# Side-chain chemistry at the interface of a minibinder and an NTF2 family protein

The surface covered by the binder is a stretch of β-sheet, with adjoining loops, on a nuclear transport factor 2 (NTF2) family protein from Gammaproteobacteria. The binder, a 74-residue miniprotein, meets it mainly through its first strand and its helix.

Target sequence: MNDSKKLEHFLHVQVEHWNKGDKEGFLGCYRDIAENGLDIEYVGYPKADPWVTLNAMWDQEREKIRIDILAAIVSGNEAACHHRNNRTTGEPATHTIELYKFENGHLSARYFIGR

Starting binder sequence: MSEEEKADEVLDLIIDEGTRVVIYIKGDEVVVEIKEKKKAPKSNLGIIKAILLLVQIANPDKKITIRYINLDKQ

Modelled complex:
Amino acid sequence: MNDSKKLEHFLHVQVEHWNKGDKEGFLGCYRDIAENGLDIEYVGYPKADPWVTLNAMWDQEREKIRIDILAAIVSGNEAACHHRNNRTTGEPATHTIELYKFENGHLSARYFIGR
Amino acid sequence: MSEEEKADEVLDLIIDEGTRVVIYIKGDEVVVEIKEKKKAPKSNLGIIKAILLLVQIANPDKKITIRYINLDKQ
């Protein structure tokens, strides 16, 4: 499977696991694609260990948010995705733009969180 | 001021120190404001193009207006 297909699969499957509340499936998507390493940046925030970041995201936000993928683009070893984060508490939705680069089993992610 | 007050949804994205992208969605229109300082360290053209394509895909039947705003000018 080429990098483009792996990215496309990852973009959709990670959201499926998030929405159905399957933490091991969600984290597993990252483990499966990022065989040679993972970097995650929330633009505007200090970098942390990517697995600490993913666990914190899940533990703090999972039950508050259902994700709709509004748009996804995959081109070669790069991808961009637009999520609407619907709040289960009735608050206004928030939005995230995600940029991914996948090369030699290494996944880099940059998250732009809309206010 | 009035764009945010009239919009159904607003996406206010910090791209880097010198670049922000604000997207206002209202009815059948989308306004994308690309706000840049002269000192923006590197071309954000690739990121901005990706954002514009995402907006088009997410809003296929809407009129999209793009505004370039120089943050160094006041």

All structures here are computed, and each statement about binding is a prediction drawn from a modeled interface, not a measurement. Every design is made from, and compared with, the best one so far, called the working design. Edited residues always belong to the binder.

## The helix against the target's sheet

The first design has tyrosine in place of Ile57, a helix residue that rests on the target's Ala71 and Ile73. The variant is predicted to be affinity-lowering and is set aside. No reliable bound arrangement emerges, so its contacts are unknown, but the aromatic ring may be too bulky for the spot isoleucine fills.

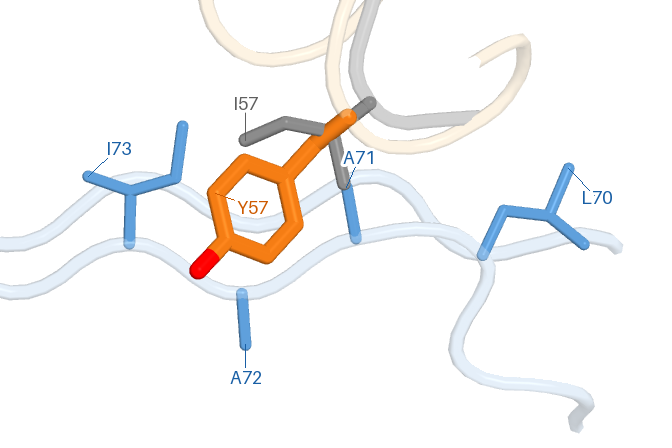
Tyrosine in place of Ile57 near target Leu70, Ala71, Ala72 and Ile73, with the old side chain gray, the new one orange and target residues blue. Throughout, dashed lines are the polar contacts of just the one model drawn; some don't hold up in repeat predictions, and the text doesn't count them.

The next edit puts lysine in place of Ala50, which only grazes the target's Ile73, Ala80 and Leu99. Predicted binding improves, and this becomes the working design. Lys50 forms a salt bridge with target Glu78 and lies against Leu99, while binder Leu11 loses its contact with target His82. Lysine plausibly suits the site because its hydrocarbon stem can cover a nonpolar residue as its charged tip reaches an acid.

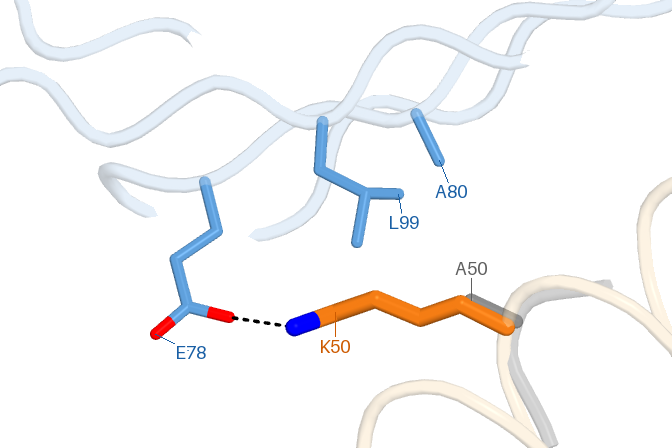
Lysine in place of Ala50, with target Glu78, Ala80 and Leu99.

## The first strand and the loop before it

Arginine in place of Lys6 alters a loop residue with no lasting contact with the target. In the modeled complex this is an affinity-neutral change, and it is not kept. Binder Leu11 regains target His82, but the arginine itself finds no partner, as might be expected of a like-for-like exchange outside the interface.

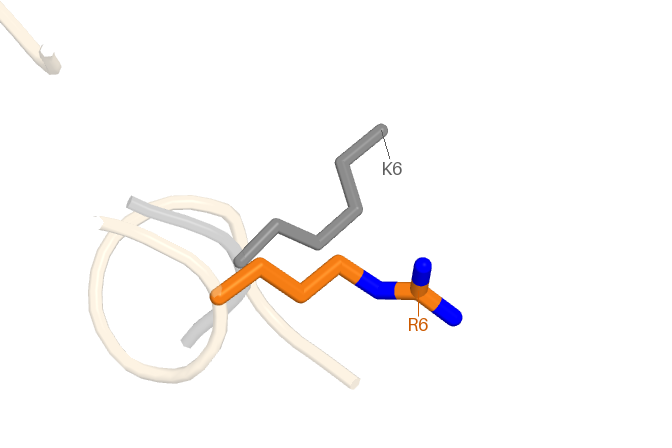
Arginine in place of Lys6, with no target residue near enough to be drawn.

Another design carries leucine in place of Val10, a strand residue that brushes target Arg115. It is predicted to be strongly affinity-lowering and is discarded. Leu10 lightly touches target His95, and binder Leu54 gains a contact with target Ala72, but binder Glu9 loses its hydrogen bond to His95. The larger side chain may shift how the strand sits, so a residue that hardly meets the target can still matter.

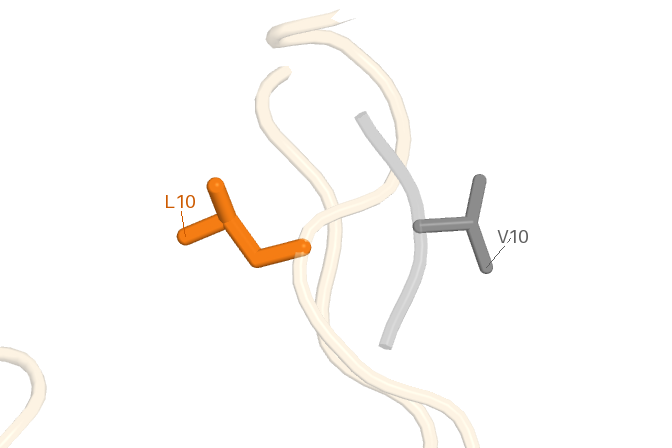
Leucine in place of Val10, with the old binder laid onto the new pose and no target residue within drawing range.

Four edits then come together: serine in place of Glu4, phenylalanine in place of Glu9, methionine in place of Ile14 and glutamate in place of Leu54. Glu4 has no regular partner, Glu9 hydrogen-bonds to target His95, and Ile14 skims target Val43 and Phe112. Leu54 nestles among the target's Ala71, Ile73, Ala80, Cys81, His82 and Ile97. Predicted binding deteriorates sharply, and the set is dropped. The complex cannot be modeled with confidence. Burying a carboxylate in the largely nonpolar site of Leu54 is a likely cost, although no single edit can be blamed.

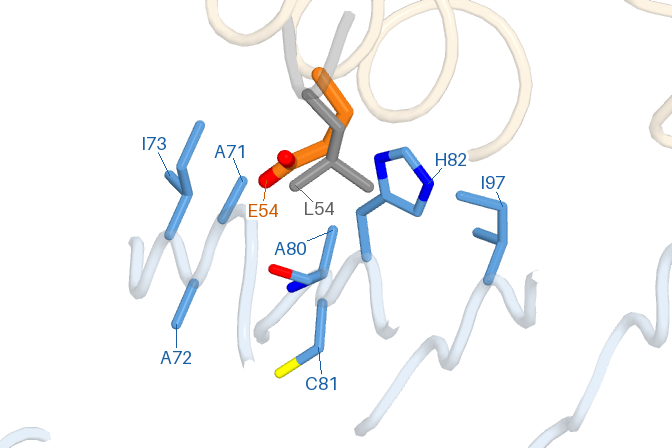
Glutamate in place of Leu54, with target Ala71, Ala72, Ile73, Ala80, Cys81, His82 and Ile97.

Glutamine in place of Glu9 removes the charge from the residue that hydrogen-bonds to target His95. This is computed to be an affinity-reducing change, so glutamate stays. Gln9 retains the hydrogen bond, which suggests that the charge itself is useful, perhaps because target Arg84 lies nearby.

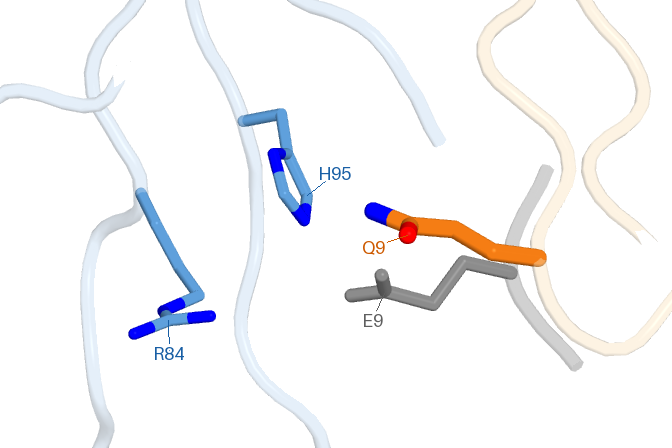
Glutamine in place of Glu9, with target Arg84 and His95.

## Along the helix

Arginine in place of Ile51 alters a helix position that makes only glancing contact with target Ile97. The variant is predicted to be strongly affinity-lowering and is rejected. It yields no trustworthy docked structure. A long, charged side chain may be hard to accommodate beside this nonpolar part of the sheet.

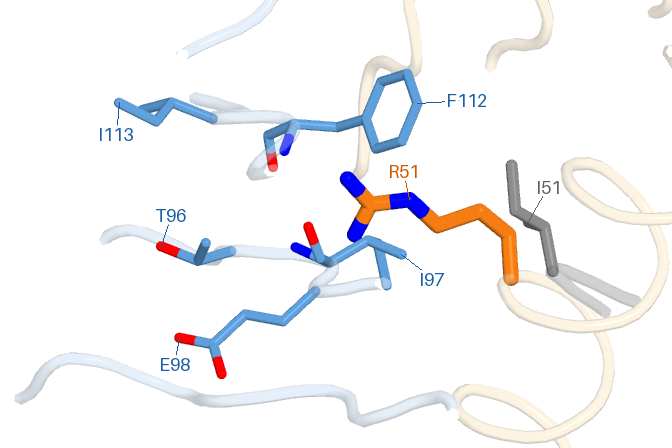
Arginine in place of Ile51, with the variant laid onto the earlier design's pose near target Thr96, Ile97, Glu98, Phe112 and Ile113.

With valine in place of Ile51, the same neighbor of target Ile97 becomes one carbon smaller. Predicted binding deteriorates, and isoleucine is retained. Val51 still grazes Ile97, so the contacts do not explain the loss. Together, the two variants suggest a need for a nonpolar residue of about isoleucine's size, possibly to support the binder's own packing.

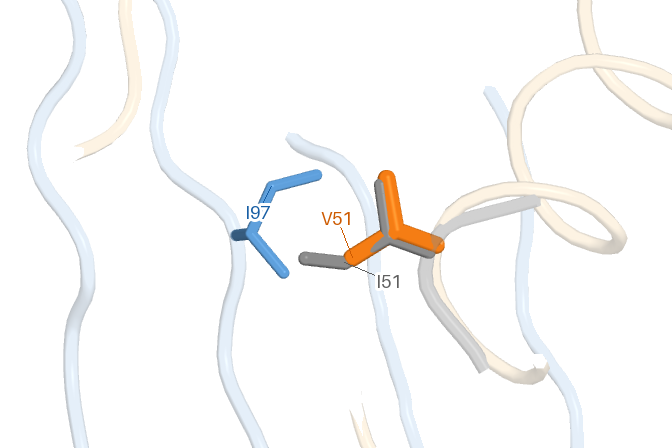
Valine in place of Ile51, with target Ile97.

The following design has isoleucine in place of Leu53, which leans on target Ile73. For the modeled complex, the edit is affinity-neutral, and it is not carried forward. Ile53 keeps that contact, whereas binder Leu54 and Ile57 both lose theirs with Ile73. Some rearrangement around this target residue appears to be tolerated.

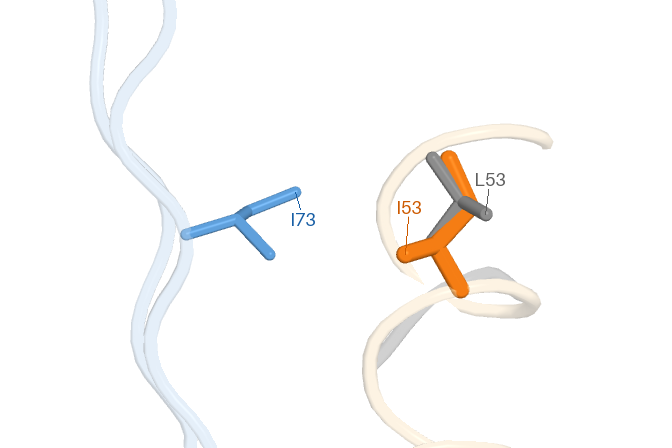
Isoleucine in place of Leu53, with target Ile73.

Valine in place of Lys50 replaces the residue that pairs with target Glu78 and lies against Leu99. The prediction classes this variant as affinity-lowering, and lysine remains. Val50 makes only faint contact with target Ala80 and Leu99. Like the original alanine, it lacks both the reach and the charge to engage Glu78, which probably accounts for the result.

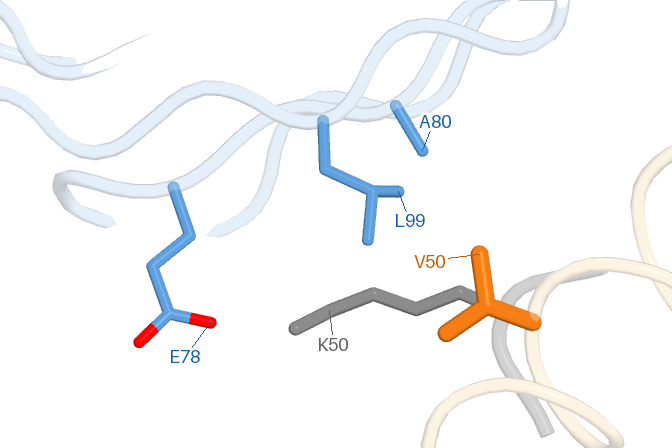
Valine in place of Lys50, with target Glu78, Ala80 and Leu99.

## Strand and helix side by side

The next edit is glutamate in place of Asp12. This strand residue forms a salt bridge with target Arg115 in the starting design, but in the working design it only skims Ile113, Gly114 and Arg115. Binding is predicted to weaken, and the edit is left behind. Yet Glu12 makes both a salt bridge and a backbone-to-backbone hydrogen bond with Arg115, and binder Leu11 gains a contact with target Gly114. These additions leave the outcome unexplained.

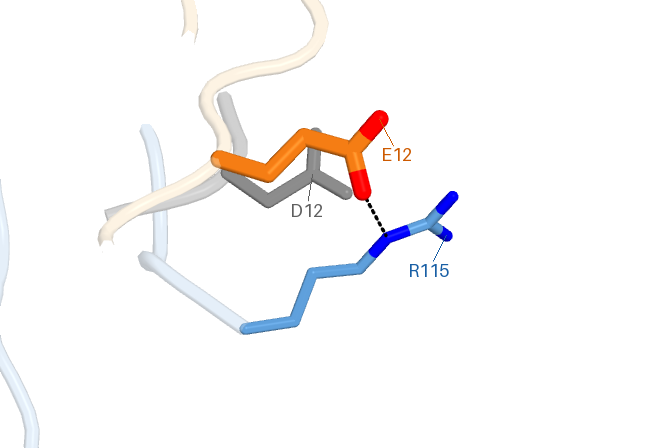
Glutamate in place of Asp12, with target Arg115.

Valine in place of Ile14 shortens a strand residue in slight contact with target Val43 and Phe112. The change is computed to be affinity-neutral, and the working design stands. Val14 brushes the same two residues, so the missing carbon seems to contribute little.

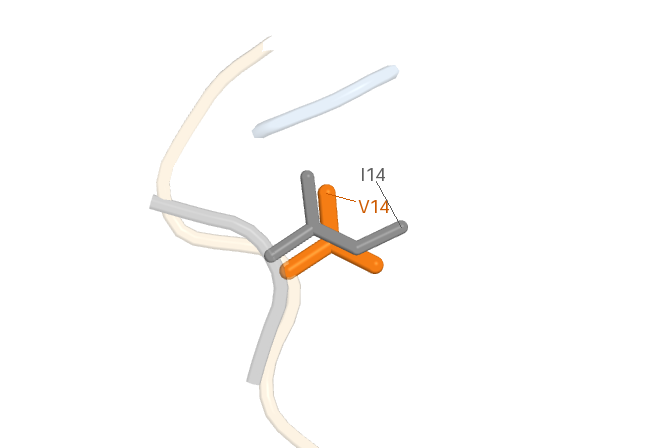
Valine in place of Ile14, with no target residue close enough to appear.

Phenylalanine in place of Lys50 puts an aromatic ring at the position that meets target Glu78 and Leu99. This variant is predicted to be strongly affinity-lowering and is not adopted. Phe50 presses against target Ile73, Glu78, Ala80 and Leu99, but the salt bridge is gone. The ring probably crowds the site and shields Glu78 from water without offering a countercharge, so broader contact brings no benefit.

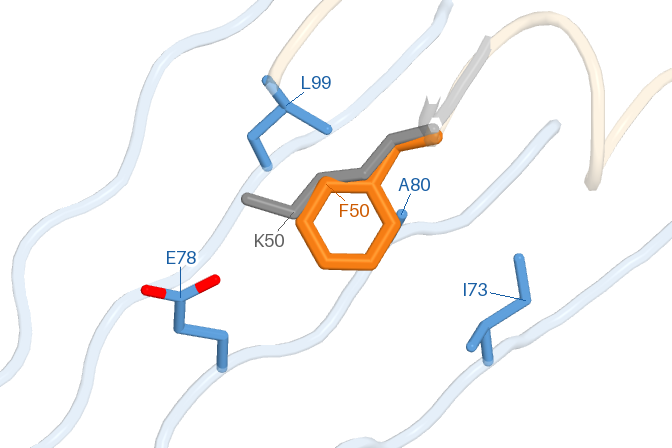
Phenylalanine in place of Lys50, with target Ile73, Glu78, Ala80 and Leu99.

A combined design has tyrosine in place of both Glu9 and Leu11, glutamine in place of Lys50 and isoleucine in place of Leu54. The first two residues contact target His95, Lys50 meets Glu78 and Leu99, and Leu54 fills the patch around Ala80 and Ile97. Predicted binding falls steeply, and none of the edits is kept. No dependable model of the complex results. Losing two useful charges, adding bulk to the strand and reshaping the central leucine could each contribute, but their effects cannot be separated.

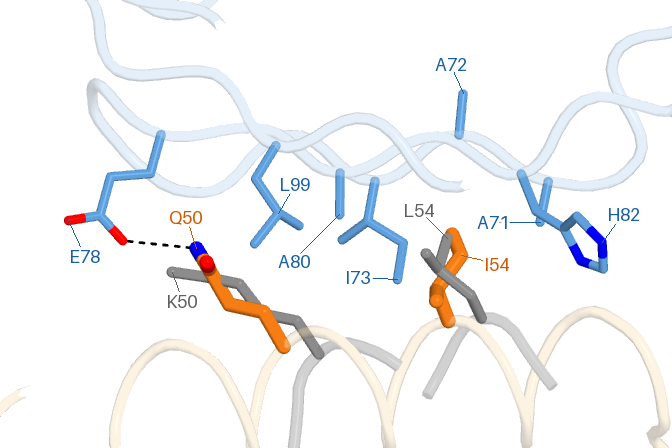
Isoleucine in place of Leu54 and glutamine in place of Lys50, with target Ala71, Ala72, Ile73, Glu78, Ala80, His82 and Leu99.

## Around the central patch

Methionine in place of Leu11 changes a strand residue that rests against target His95. In the computed complex this is an affinity-neutral change, and it is passed over. Met11 touches target His82 and Ile97 as well as His95. The wider reach may be offset by the cost of ordering a flexible side chain.

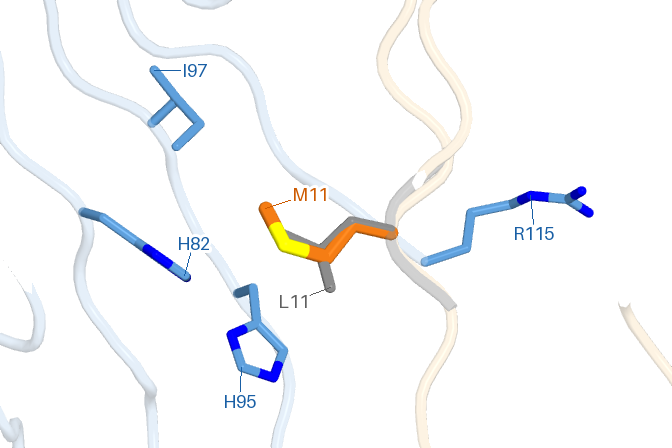
Methionine in place of Leu11, with target His82, His95, Ile97 and Arg115.

Valine in place of Leu11 offers target His95 a shorter, β-branched neighbor. The variant is predicted to be affinity-enhancing and becomes the working design. Val11 contacts only His95, as leucine does, so the gain is not evident from the contacts. One possibility is that valine, which favors β-structure more than leucine or methionine, steadies the strand.

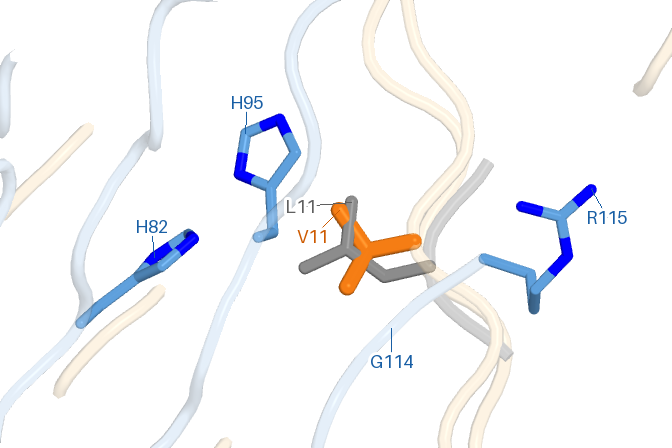
Valine in place of Leu11, with target His82, His95, Gly114 and Arg115.

Glutamine in place of Leu53 brings a polar group to a helix position that lies on target Ile73. Predicted binding persists about unchanged, and leucine is kept. Gln53 still rests on Ile73. Since isoleucine is also tolerated, this position is probably partly exposed and needs only some hydrocarbon to lay against the target.

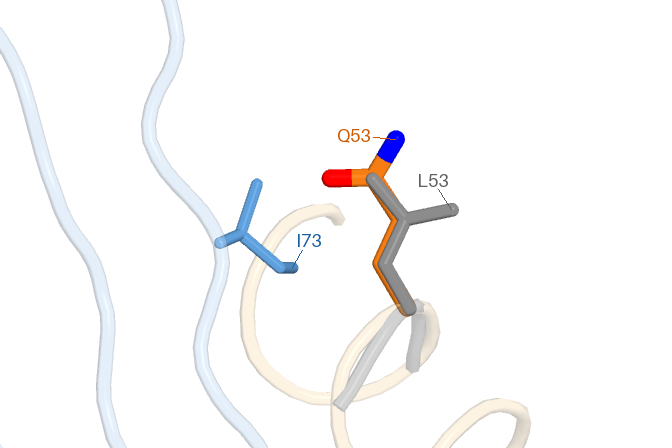
Glutamine in place of Leu53, with target Ile73.

Another design combines glutamine in place of Ile14, tyrosine in place of Lys35, aspartate in place of Asn44 and valine in place of Ile64. Ile14 grazes target Val43 and Phe112, while the other three have no consistent contact with the target. Together they are computed to be an affinity-enhancing change, and all are carried forward. Asp44, in a loop, forms a salt bridge with target Arg110 and settles against Leu99, which binder Lys50 no longer contacts. Gln14 keeps the same light contacts, and Tyr35 and Val64 make no steady ones. The new charge pair is a plausible source of the gain, but no design tests it alone.

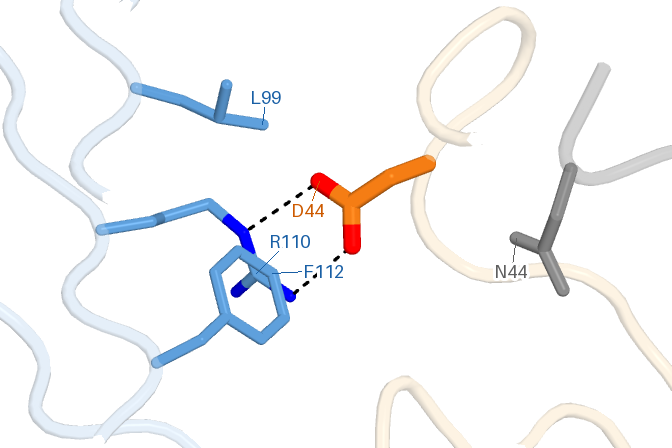
Aspartate in place of Asn44, with the old binder laid onto the new pose beside target Leu99, Arg110 and Phe112.

## The interface as a whole

That design is the best overall. It differs from the start by Val11, Gln14, Tyr35, Asp44, Lys50 and Val64, is predicted to bind far better, and has a confidently modeled interface.

Final binder sequence: MSEEEKADEVVDLQIDEGTRVVIYIKGDEVVVEIYEKKKAPKSDLGIIKKILLLVQIANPDKKVTIRYINLDKQ

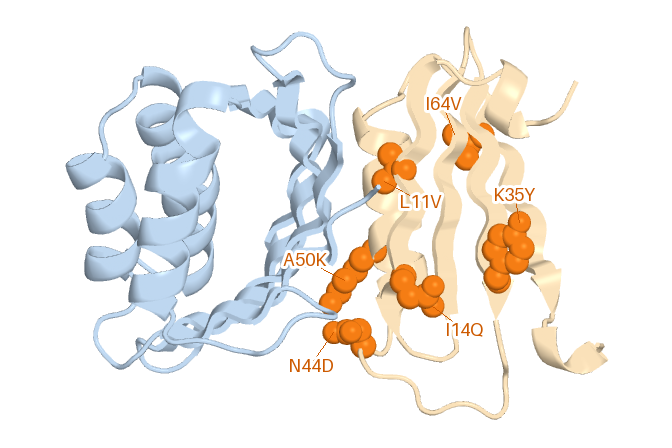
The final complex, with the target pale blue, the binder pale orange and side chains that differ from the start as orange spheres.

The predictions favor a closely fitted nonpolar center. Binder Leu54 sits among target Ala71, Ile73, Ala80, Cys81, His82 and Ile97, with binder Ile57 on Ala71 and Ile73. Among the positions never edited, Leu13 covers target Ile97 and Phe112, Ile15 meets Phe112, Ile47 spans Leu99 and Phe112, and Ala58 touches Leu70.

Around that center, they favor complementary charges: lysine at binder position 50 for target Glu78, and glutamate at 9, which in the final model bridges to target Arg84 and hydrogen-bonds to His95. Aspartate at 44 pairs with target Arg110, although its separate value is untested. Aspartate is preferred to glutamate at 12, whose backbone bonds to target Arg115. Valine is favored at 10 and 11 and isoleucine at 51, while positions 6, 14 and 53 tolerate the changes tried.

The predictions argue against aromatic rings at 50 and 57, extra bulk at 10, arginine or valine at 51, and loss of the charge at 9 or 50. A charge at 54 is also suspect, though it appears only alongside other edits. On this target, they favor side chains matched in shape and charge over those that simply touch more of the surface.